The binder, a nanobody, covers a patch where helices, loops and the edge of a β-sheet meet on a NIF system FeS cluster assembly NifU N-terminal domain-containing protein. All structures and binding outcomes described here are computed, and none is measured.

Target sequence: MYSPEVLDHFQAPRNVGEIADADAIGEVGNPISGNNIKLYLKIDDERITDARFRTFGCAASIAASSKLTEIIIGQTLEDAQQIQNDTVAEALGGLPPTKMHCSAMAADGVHTAVENYRKRQGLS

Starting nanobody: QLQLVESGGGLVQAGGSMRLSCAASGSIYNYPIGWHRQAPGKQRELVAAILREILFIDDSVKGRFTISRDNTKNTVYLQMNSLKVEDTAVYYCARYSPDRKEYEYWGQGTQVTVSS

Here is the predicted structure of the unmutated complex.
């Protein structure tokens, strides 16, 4: 069964949407066969100042994406790249073993967004 | 006061497709709108939902069902492909109320029957 934090973030997700002039975008997943996340970041002086997301997936994927945005807003890009596969799951009070990939996908989303940002700046 | 009206149900052969519509009399963008189904003798279950740019699909129908919204028509759709006999159910459209933490406003339902 899902934790109260998972259920809260599934039913009332935070930071939903797009950022039209996003500084970085990370997209992870396979929309034909699985869940996906598209993460939009605003970045100022190497720090994430805003994050929003779109997602297609199960309850765990939605909750993980929502919680991820709360974790990364205010972080430096360096700190955001250190987010591990289980970081979001732990912050949600745990996920069932069969749903741990949703936490990993959320982490991959921010890693991809930061890598794309670095590449655009010639710093990858 | 919010009214939700489902349409598009009926009889379809296994392997076929069907599109359900949920027309709303009020705001649907900022609230979860969910498609639920109830088969005979079973509990009602959420199979798909949409909230702004978030789409939920239950694992049991992933790859076969999709959900979408037309804001100009204030309508949510459930596209059902590769239908199976076990998809036979009454399908309900409902709006979630965050302050009550439950789906509060319900349509009357539309029957979907999948024959072998």
């Amino acid at each position: 069964m899902y934790s109260p934090e998972v259920l809260d973030h599934f039913q009332a997700p935070r930071n939903v949407g797009e950022i039209a002039d996003a500084d970085a975008i990370g997209e992870v997943g396979n929309p034909i066969s699985g869940n996906n996340i598209k993460l939009y970041l605003k970045i100022d002086d190497e720090r994430i100042t805003d994050a929003r997301f779109r997602t297609f997936g199960c309850a765990a994927s939605i909750a993980a994406s929502s919680k991820l945005t709360e974790i990364i807003i205010g972080q430096t890009l360096e700190d955001a790249q250190q987010i591990q596969n289980d970081t979001v799951a732990e912050a949600l009070g745990g996920l069932p073993p069969t749903k741990m990939h949703c936490s990993a996908m959320a982490a991959d989303g921010v890693h991809t967004a930061v890598e794309n940002y670095r590449k655009r700046q010639g710093l990858s | 006061q919010l009214q939700l009206v489902e349409s598009g149900g009926g009889l379809v052969q296994a392997g076929g497709s069907m599109r359900l519509s949920c027309a709303a009399s009020g705001s649907i963008y900022n609230y979860p709108i969910g498609w639920h189904r109830q088969a005979p003798g079973k509990q009602r279950e959420l199979v798909a939902a949409i909230l702004r740019e978030i789409l939920f699909i239950d694992d049991s129908v992933k790859g076969r069902f999709t959900i979408s919204r037309d804001n100009t028509k204030n309508t949510v759709y459930l596209q059902m492909n590769s239908l199976k006999v076990e998809d036979t159910a009454v399908y309900y459209c409902a709006r979630y109320s965050p302050d009550r933490k439950e789906y509060e406003y319900w349509g009357q339902g539309t029957q979907v029957t999948v024959s072998s």

Numbering is sequential along each chain and follows no antibody scheme. At the start, binder Leu55 and Ile57, in CDR2, form backbone hydrogen bonds with the target strand running from Thr55 to Gly57. Binder Ile54 and Phe56 rest on a mostly nonpolar surface that includes target Phe10, Val16 and Ile62.

## Variant 1: P32M

P32M is predicted to strengthen binding relative to the starting design. In CDR1, binder Pro32 only grazes target Gln11, whereas methionine packs against it. The longer, flexible side chain probably closes a gap, and this variant becomes the current lead.

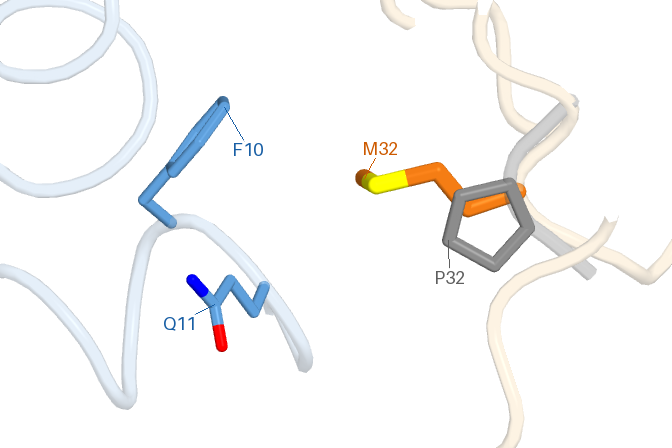
P32M beside target Phe10 and Gln11, with the old side chain gray, the new one orange and target residues blue. The close-ups each come from a single predicted structure, whose polar contacts are dashed; the text follows the consensus of the predictions, so the two can differ.

## Variant 2: I54L+F56I

Together, I54L+F56I are predicted to be very harmful. In the current lead, binder Ile54 touches target Pro13, Val16, Phe53, Thr55 and Ile62, while binder Phe56 meets Phe10, Cys58, Ala59 and Ile62. The variant cannot be placed reliably on the target. Both replacements are hydrophobic, which suggests that shape matters here, though their effects cannot be separated.

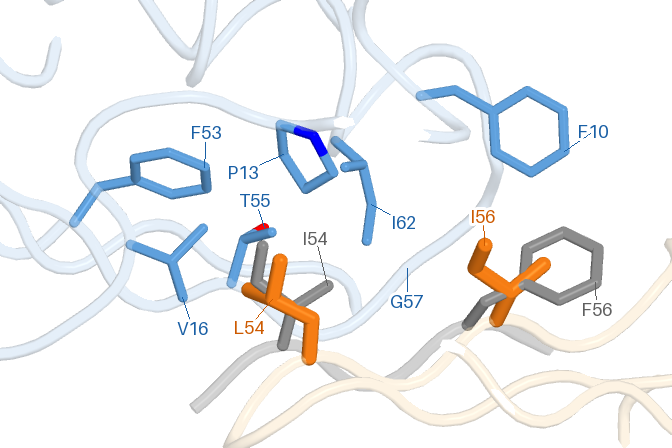
I54L+F56I among target Phe10, Pro13, Val16, Phe53 and Ile62.

## Variant 3: R52Y

R52Y is predicted to weaken binding sharply. Binder Arg52, in CDR2, lies against Val16 in a target loop, and tyrosine does too. The contacts do not explain the drop, although a rigid, neutral ring may substitute poorly for a flexible, charged chain.

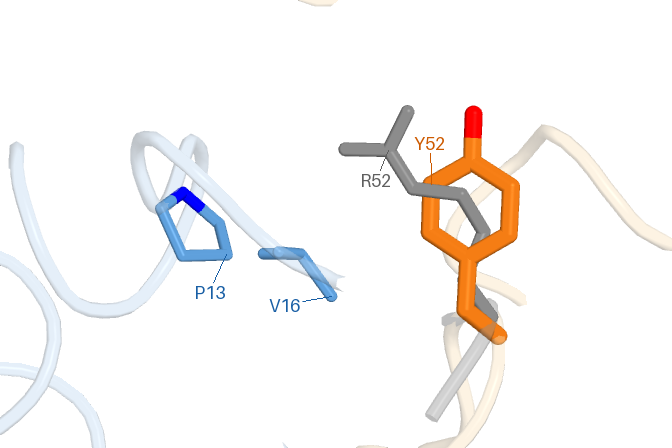
R52Y with target Pro13 and Val16.

## Variant 4: R52N

At the same position, R52N is predicted to be harmful. Asparagine hardly reaches target Val16, so the shorter side chain appears to give up packing that arginine supplies.

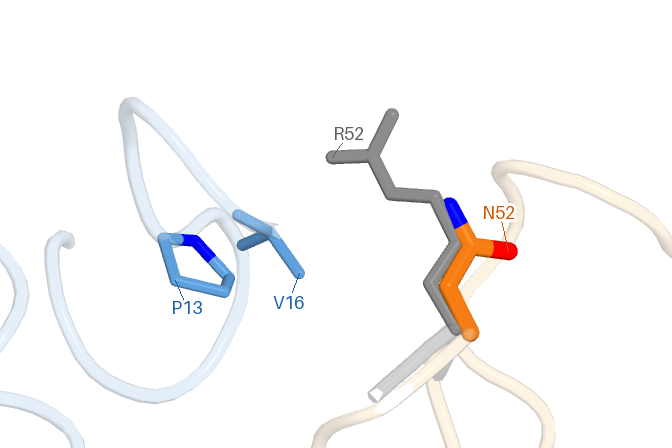
R52N near target Pro13 and Val16.

## Variant 5: L55Y

L55Y is predicted to be harmless, with no clear gain. Like leucine, binder Tyr55 forms backbone hydrogen bonds with target Thr55 and Gly57 and leans on target Phe56. Strand pairing uses main-chain atoms, which may explain the tolerance. The current lead keeps leucine.

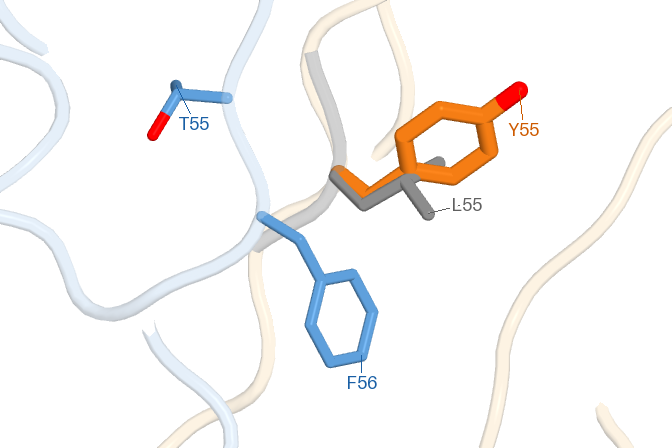
L55Y alongside target Thr55 and Phe56.

## Variant 6: E53W

The prediction for E53W is weaker binding. Binder Glu53, in CDR2, forms a salt bridge with target Arg54 but also sits near the like charge of target Glu18. Tryptophan keeps the packing against target Gly17 and Arg54 and the backbone bond to Thr55, and adds packing against Glu18. The lost salt bridge or the extra bulk may outweigh that addition.

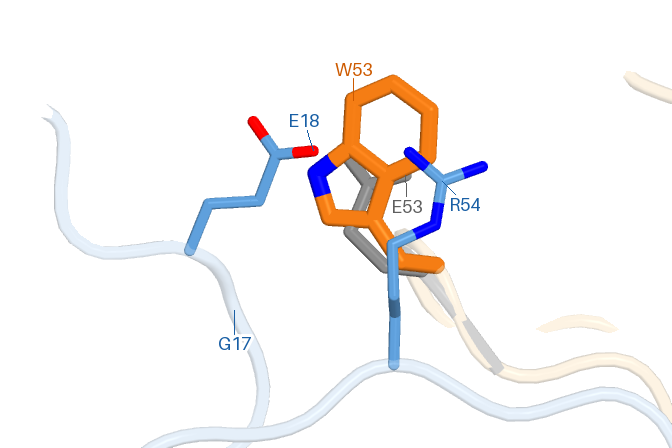
E53W with target Gly17, Glu18 and Arg54.

## Variant 7: R52F

R52F is predicted to be very harmful. Where the current lead holds Arg52 against target Val16, this variant yields no dependable arrangement of the complex. Taken with the tyrosine result, this suggests that the position suits aromatic rings poorly.

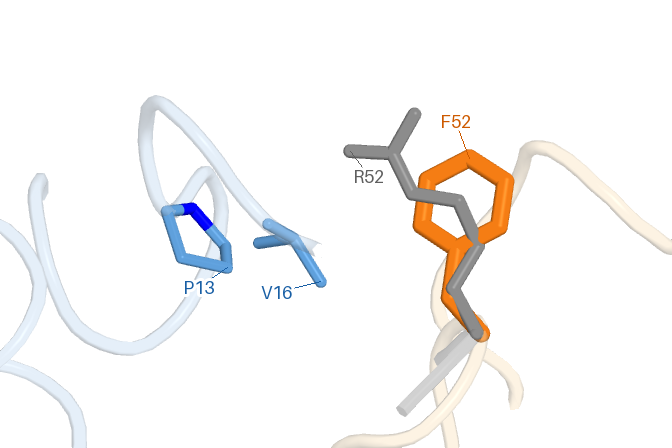
R52F beside target Pro13 and Val16.

## Variant 8: M32T

In CDR1, M32T is predicted to weaken binding. Methionine's packing against target Gln11 shrinks to a glancing touch with threonine, much as with the original proline. Reach therefore seems to be the useful property, and Met32 stays.

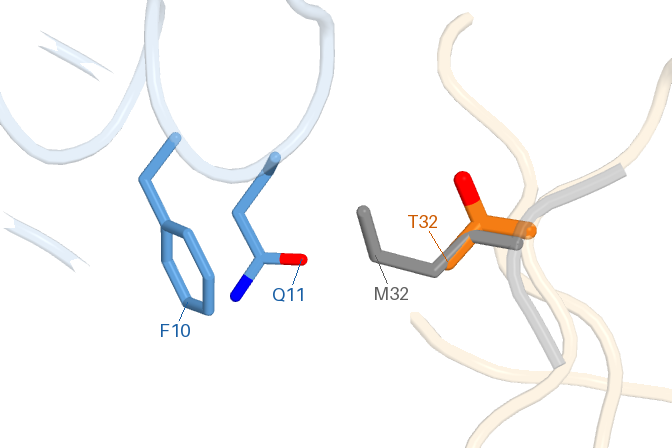
M32T near target Phe10 and Gln11.

## Variant 9: F56V

With F56V, predicted binding is far weaker. The ring of binder Phe56 spans target Phe10, Cys58, Ala59 and Ile62, and without it the nanobody's placement becomes uncertain. Valine is also nonpolar but is probably too small to cover this surface.

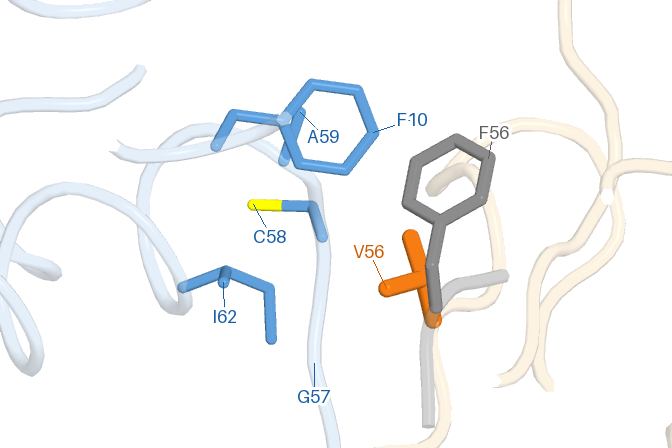
F56V among target Phe10, Gly57, Cys58, Ala59 and Ile62.

## Variant 10: R52F+L55W

The pair R52F+L55W is predicted to weaken binding greatly. It alters the binder residues that lie against target Val16 and Phe56, and no trustworthy complex emerges. R52F alone already has a similar effect, so little can be inferred about tryptophan at position 55.

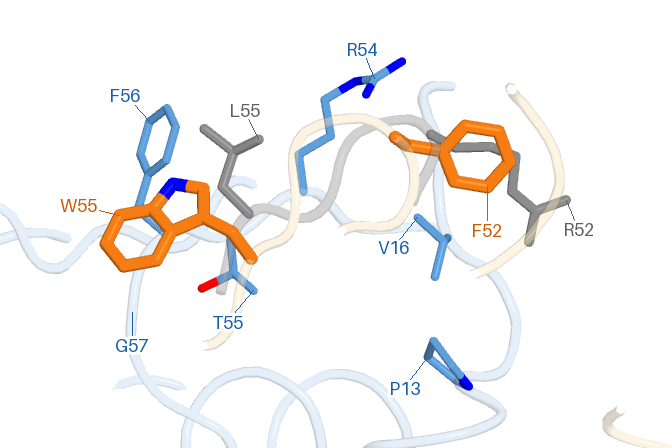
R52F+L55W with target Pro13, Val16 and Arg54 through Gly57.

## Variant 11: I54V

I54V is predicted to be helpful. One carbon smaller, binder Val54 lets go of target Pro13 but still meets Val16, Phe53, Thr55 and Ile62. Elsewhere, binder Met32 now reaches target Pro13, and binder Tyr103 packs against target Gln11. The smaller residue may let neighboring loops settle closer. The current lead now carries P32M+I54V.

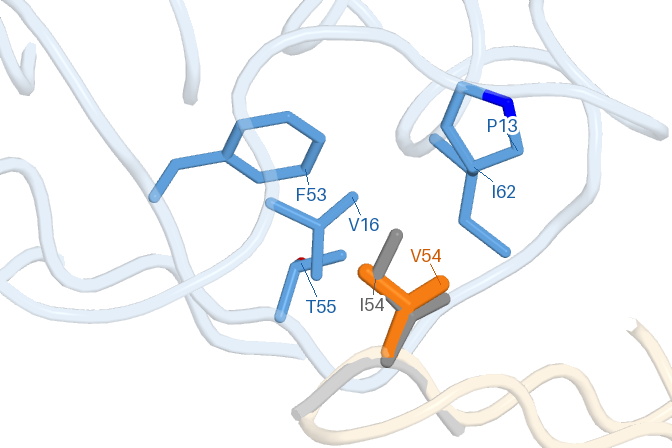
I54V among target Pro13, Val16, Phe53, Thr55 and Ile62.

## Variant 12: I57Y+Y103Q

Combining I57Y+Y103Q is predicted to be very harmful. In the current lead, binder Ile57 touches target Phe56 and forms a backbone bond with Gly57, while Tyr103 in CDR3 packs against target Gln11 and hydrogen-bonds to it. The variant's complex is too uncertain to show new contacts, and this pair alone cannot apportion the loss.

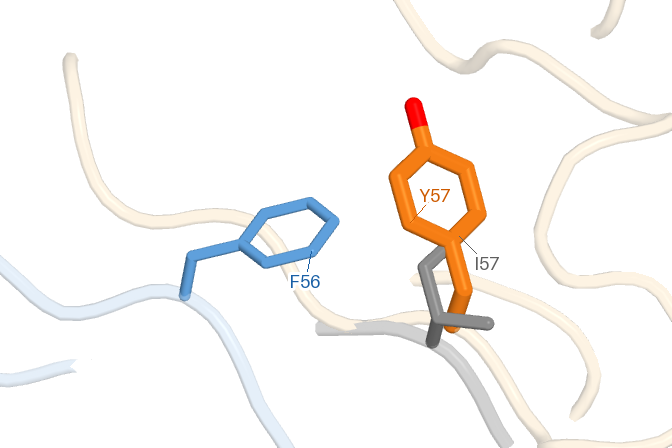
I57Y beside target Phe56.

## Variant 13: R52Y

Applied now with Val54 in place, R52Y is again predicted to weaken binding sharply. Tyrosine still touches target Val16, as arginine does, so the contacts offer no explanation. The preference for arginine holds in both backgrounds.

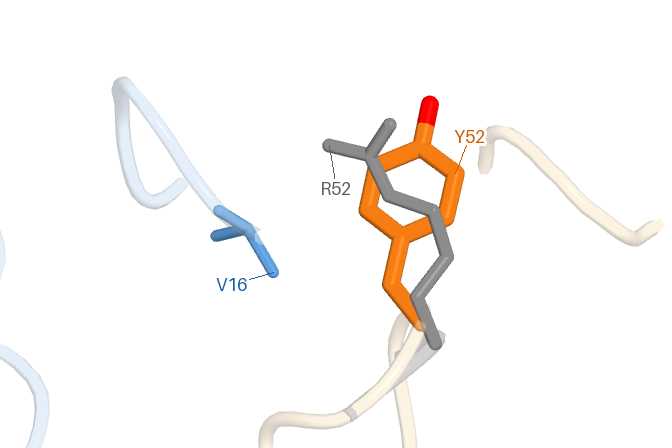
R52Y next to target Val16.

## Variant 14: Y103D

For Y103D, the prediction is much weaker binding. Aspartate removes the ring and hydroxyl with which binder Tyr103 can engage target Gln11, and the nanobody has no well-defined position on the target. A short, charged side chain probably cannot reproduce that mix of packing and hydrogen bonding.

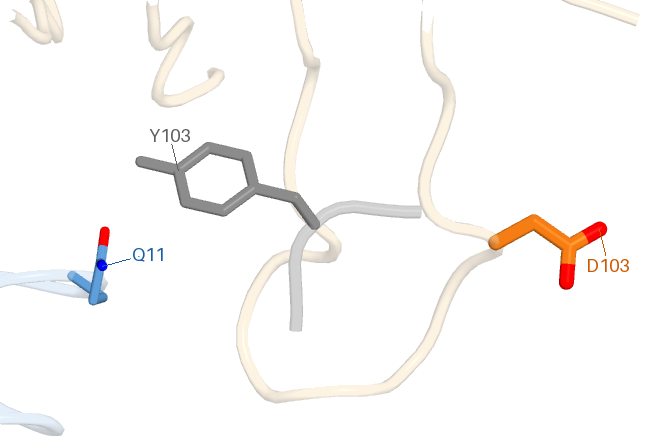
Y103D, overlaid on the current lead's pose, with target Gln11.

## Variant 15: Y103L

Y103L is predicted to be very harmful. Leucine loses tyrosine's hold on target Gln11 and makes no consistent contact of its own. Binder Met32 also slips off target Pro13, and a new hydrogen bond from binder Tyr96 to Gln11 apparently fails to compensate. Hydrophobicity alone seems insufficient here.

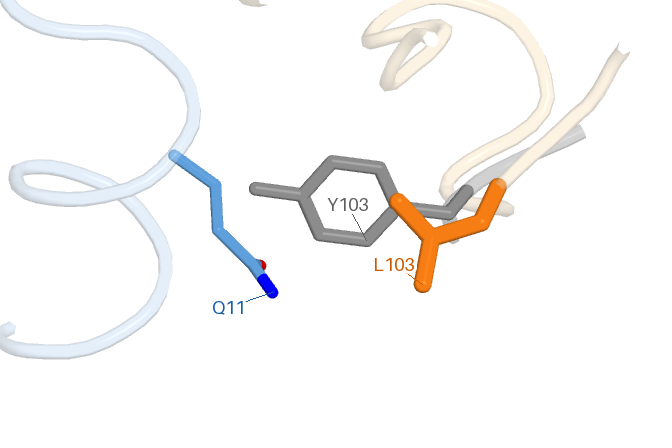
Y103L near target Gln11.

## Variant 16: L51N

In CDR2, L51N is predicted to leave binding about the same. Binder Leu51 rests on target Pro13 and Val16, while asparagine only brushes them, so this packing appears to contribute little. The substitution is not carried forward.

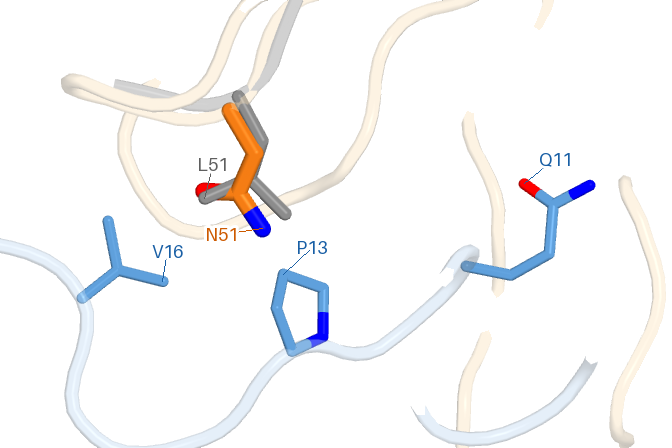
L51N with target Gln11, Pro13 and Val16.

## Variant 17: E53G+L55I

Together, E53G+L55I are predicted to strengthen binding. Binder Gly53 gives up packing against target Arg54 but keeps the backbone bond to Thr55. Binder Ile55 preserves leucine's bonds to target Thr55 and Gly57 and its contact with Phe56, while binder Ile57 loses its backbone bond to Gly57.

These contacts do not account for the gain. Glycine may relax the CDR2 turn, and β-branched isoleucine may favor the strand conformation, but neither is tested alone. Both substitutions join the current lead.

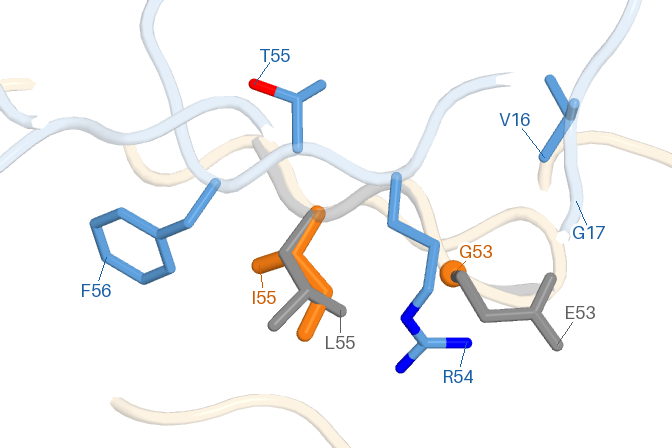
E53G+L55I beside target Val16, Gly17, Arg54, Thr55 and Phe56.

## Variant 18: I55P

I55P is predicted to weaken binding severely. Binder Ile55 pairs with target Thr55 and Gly57, whereas the proline variant cannot be positioned with confidence. Proline lacks a backbone amide hydrogen and restricts the chain's geometry, so it probably disrupts the strand pairing.

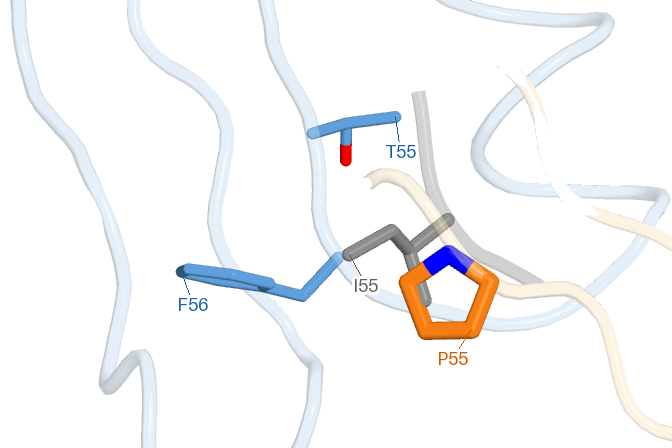
I55P alongside target Thr55 and Phe56.

## The resulting design

The best design overall is variant 17, which carries P32M+E53G+I54V+L55I. It is predicted to bind far better than the starting nanobody, and its interface is modelled with confidence.

Final nanobody: QLQLVESGGGLVQAGGSMRLSCAASGSIYNYMIGWHRQAPGKQRELVAAILRGVIFIDDSVKGRFTISRDNTKNTVYLQMNSLKVEDTAVYYCARYSPDRKEYEYWGQGTQVTVSS

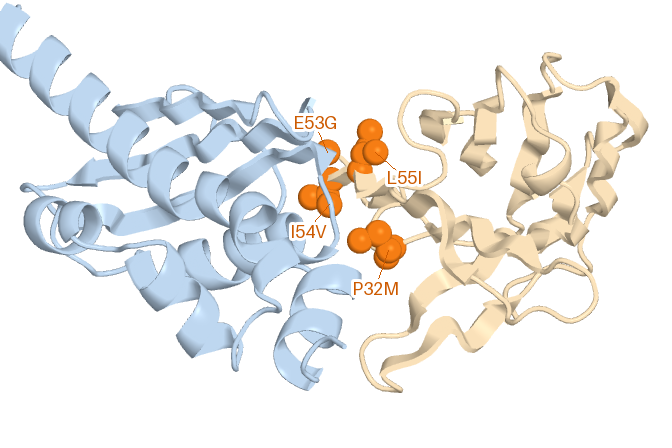
The whole final complex, with the target pale blue, the binder pale orange and side chains that differ from the start as orange spheres.

## What this target wants

The predictions favor a binder whose CDR2 pairs with the target strand at Thr55 and Gly57, using the backbone of binder positions 53 and 55. Position 55 accepts leucine, tyrosine or isoleucine against target Phe56. Position 53 can do without a side chain, although glycine is tested only together with Ile55.

Beside this strand, hydrophobic shape appears decisive. Binder position 54 does best with a compact valine against target Val16, Phe53 and Ile62, and position 56 with a phenylalanine against target Phe10 and Cys58. Arginine is preferred at binder position 52, where in the final model it packs against target Val16 and hydrogen-bonds to that residue's backbone. Position 51 is more forgiving.

Around target Gln11, the predictions favor a long methionine at binder position 32, which also reaches target Pro13, and a tyrosine at 103 that offers both packing and a hydrogen bond.

In the binder, they argue against aromatic rings or asparagine at 52, tryptophan at 53, proline at 55, smaller aliphatic residues at 56, short side chains at 32, and aspartate or leucine at 103.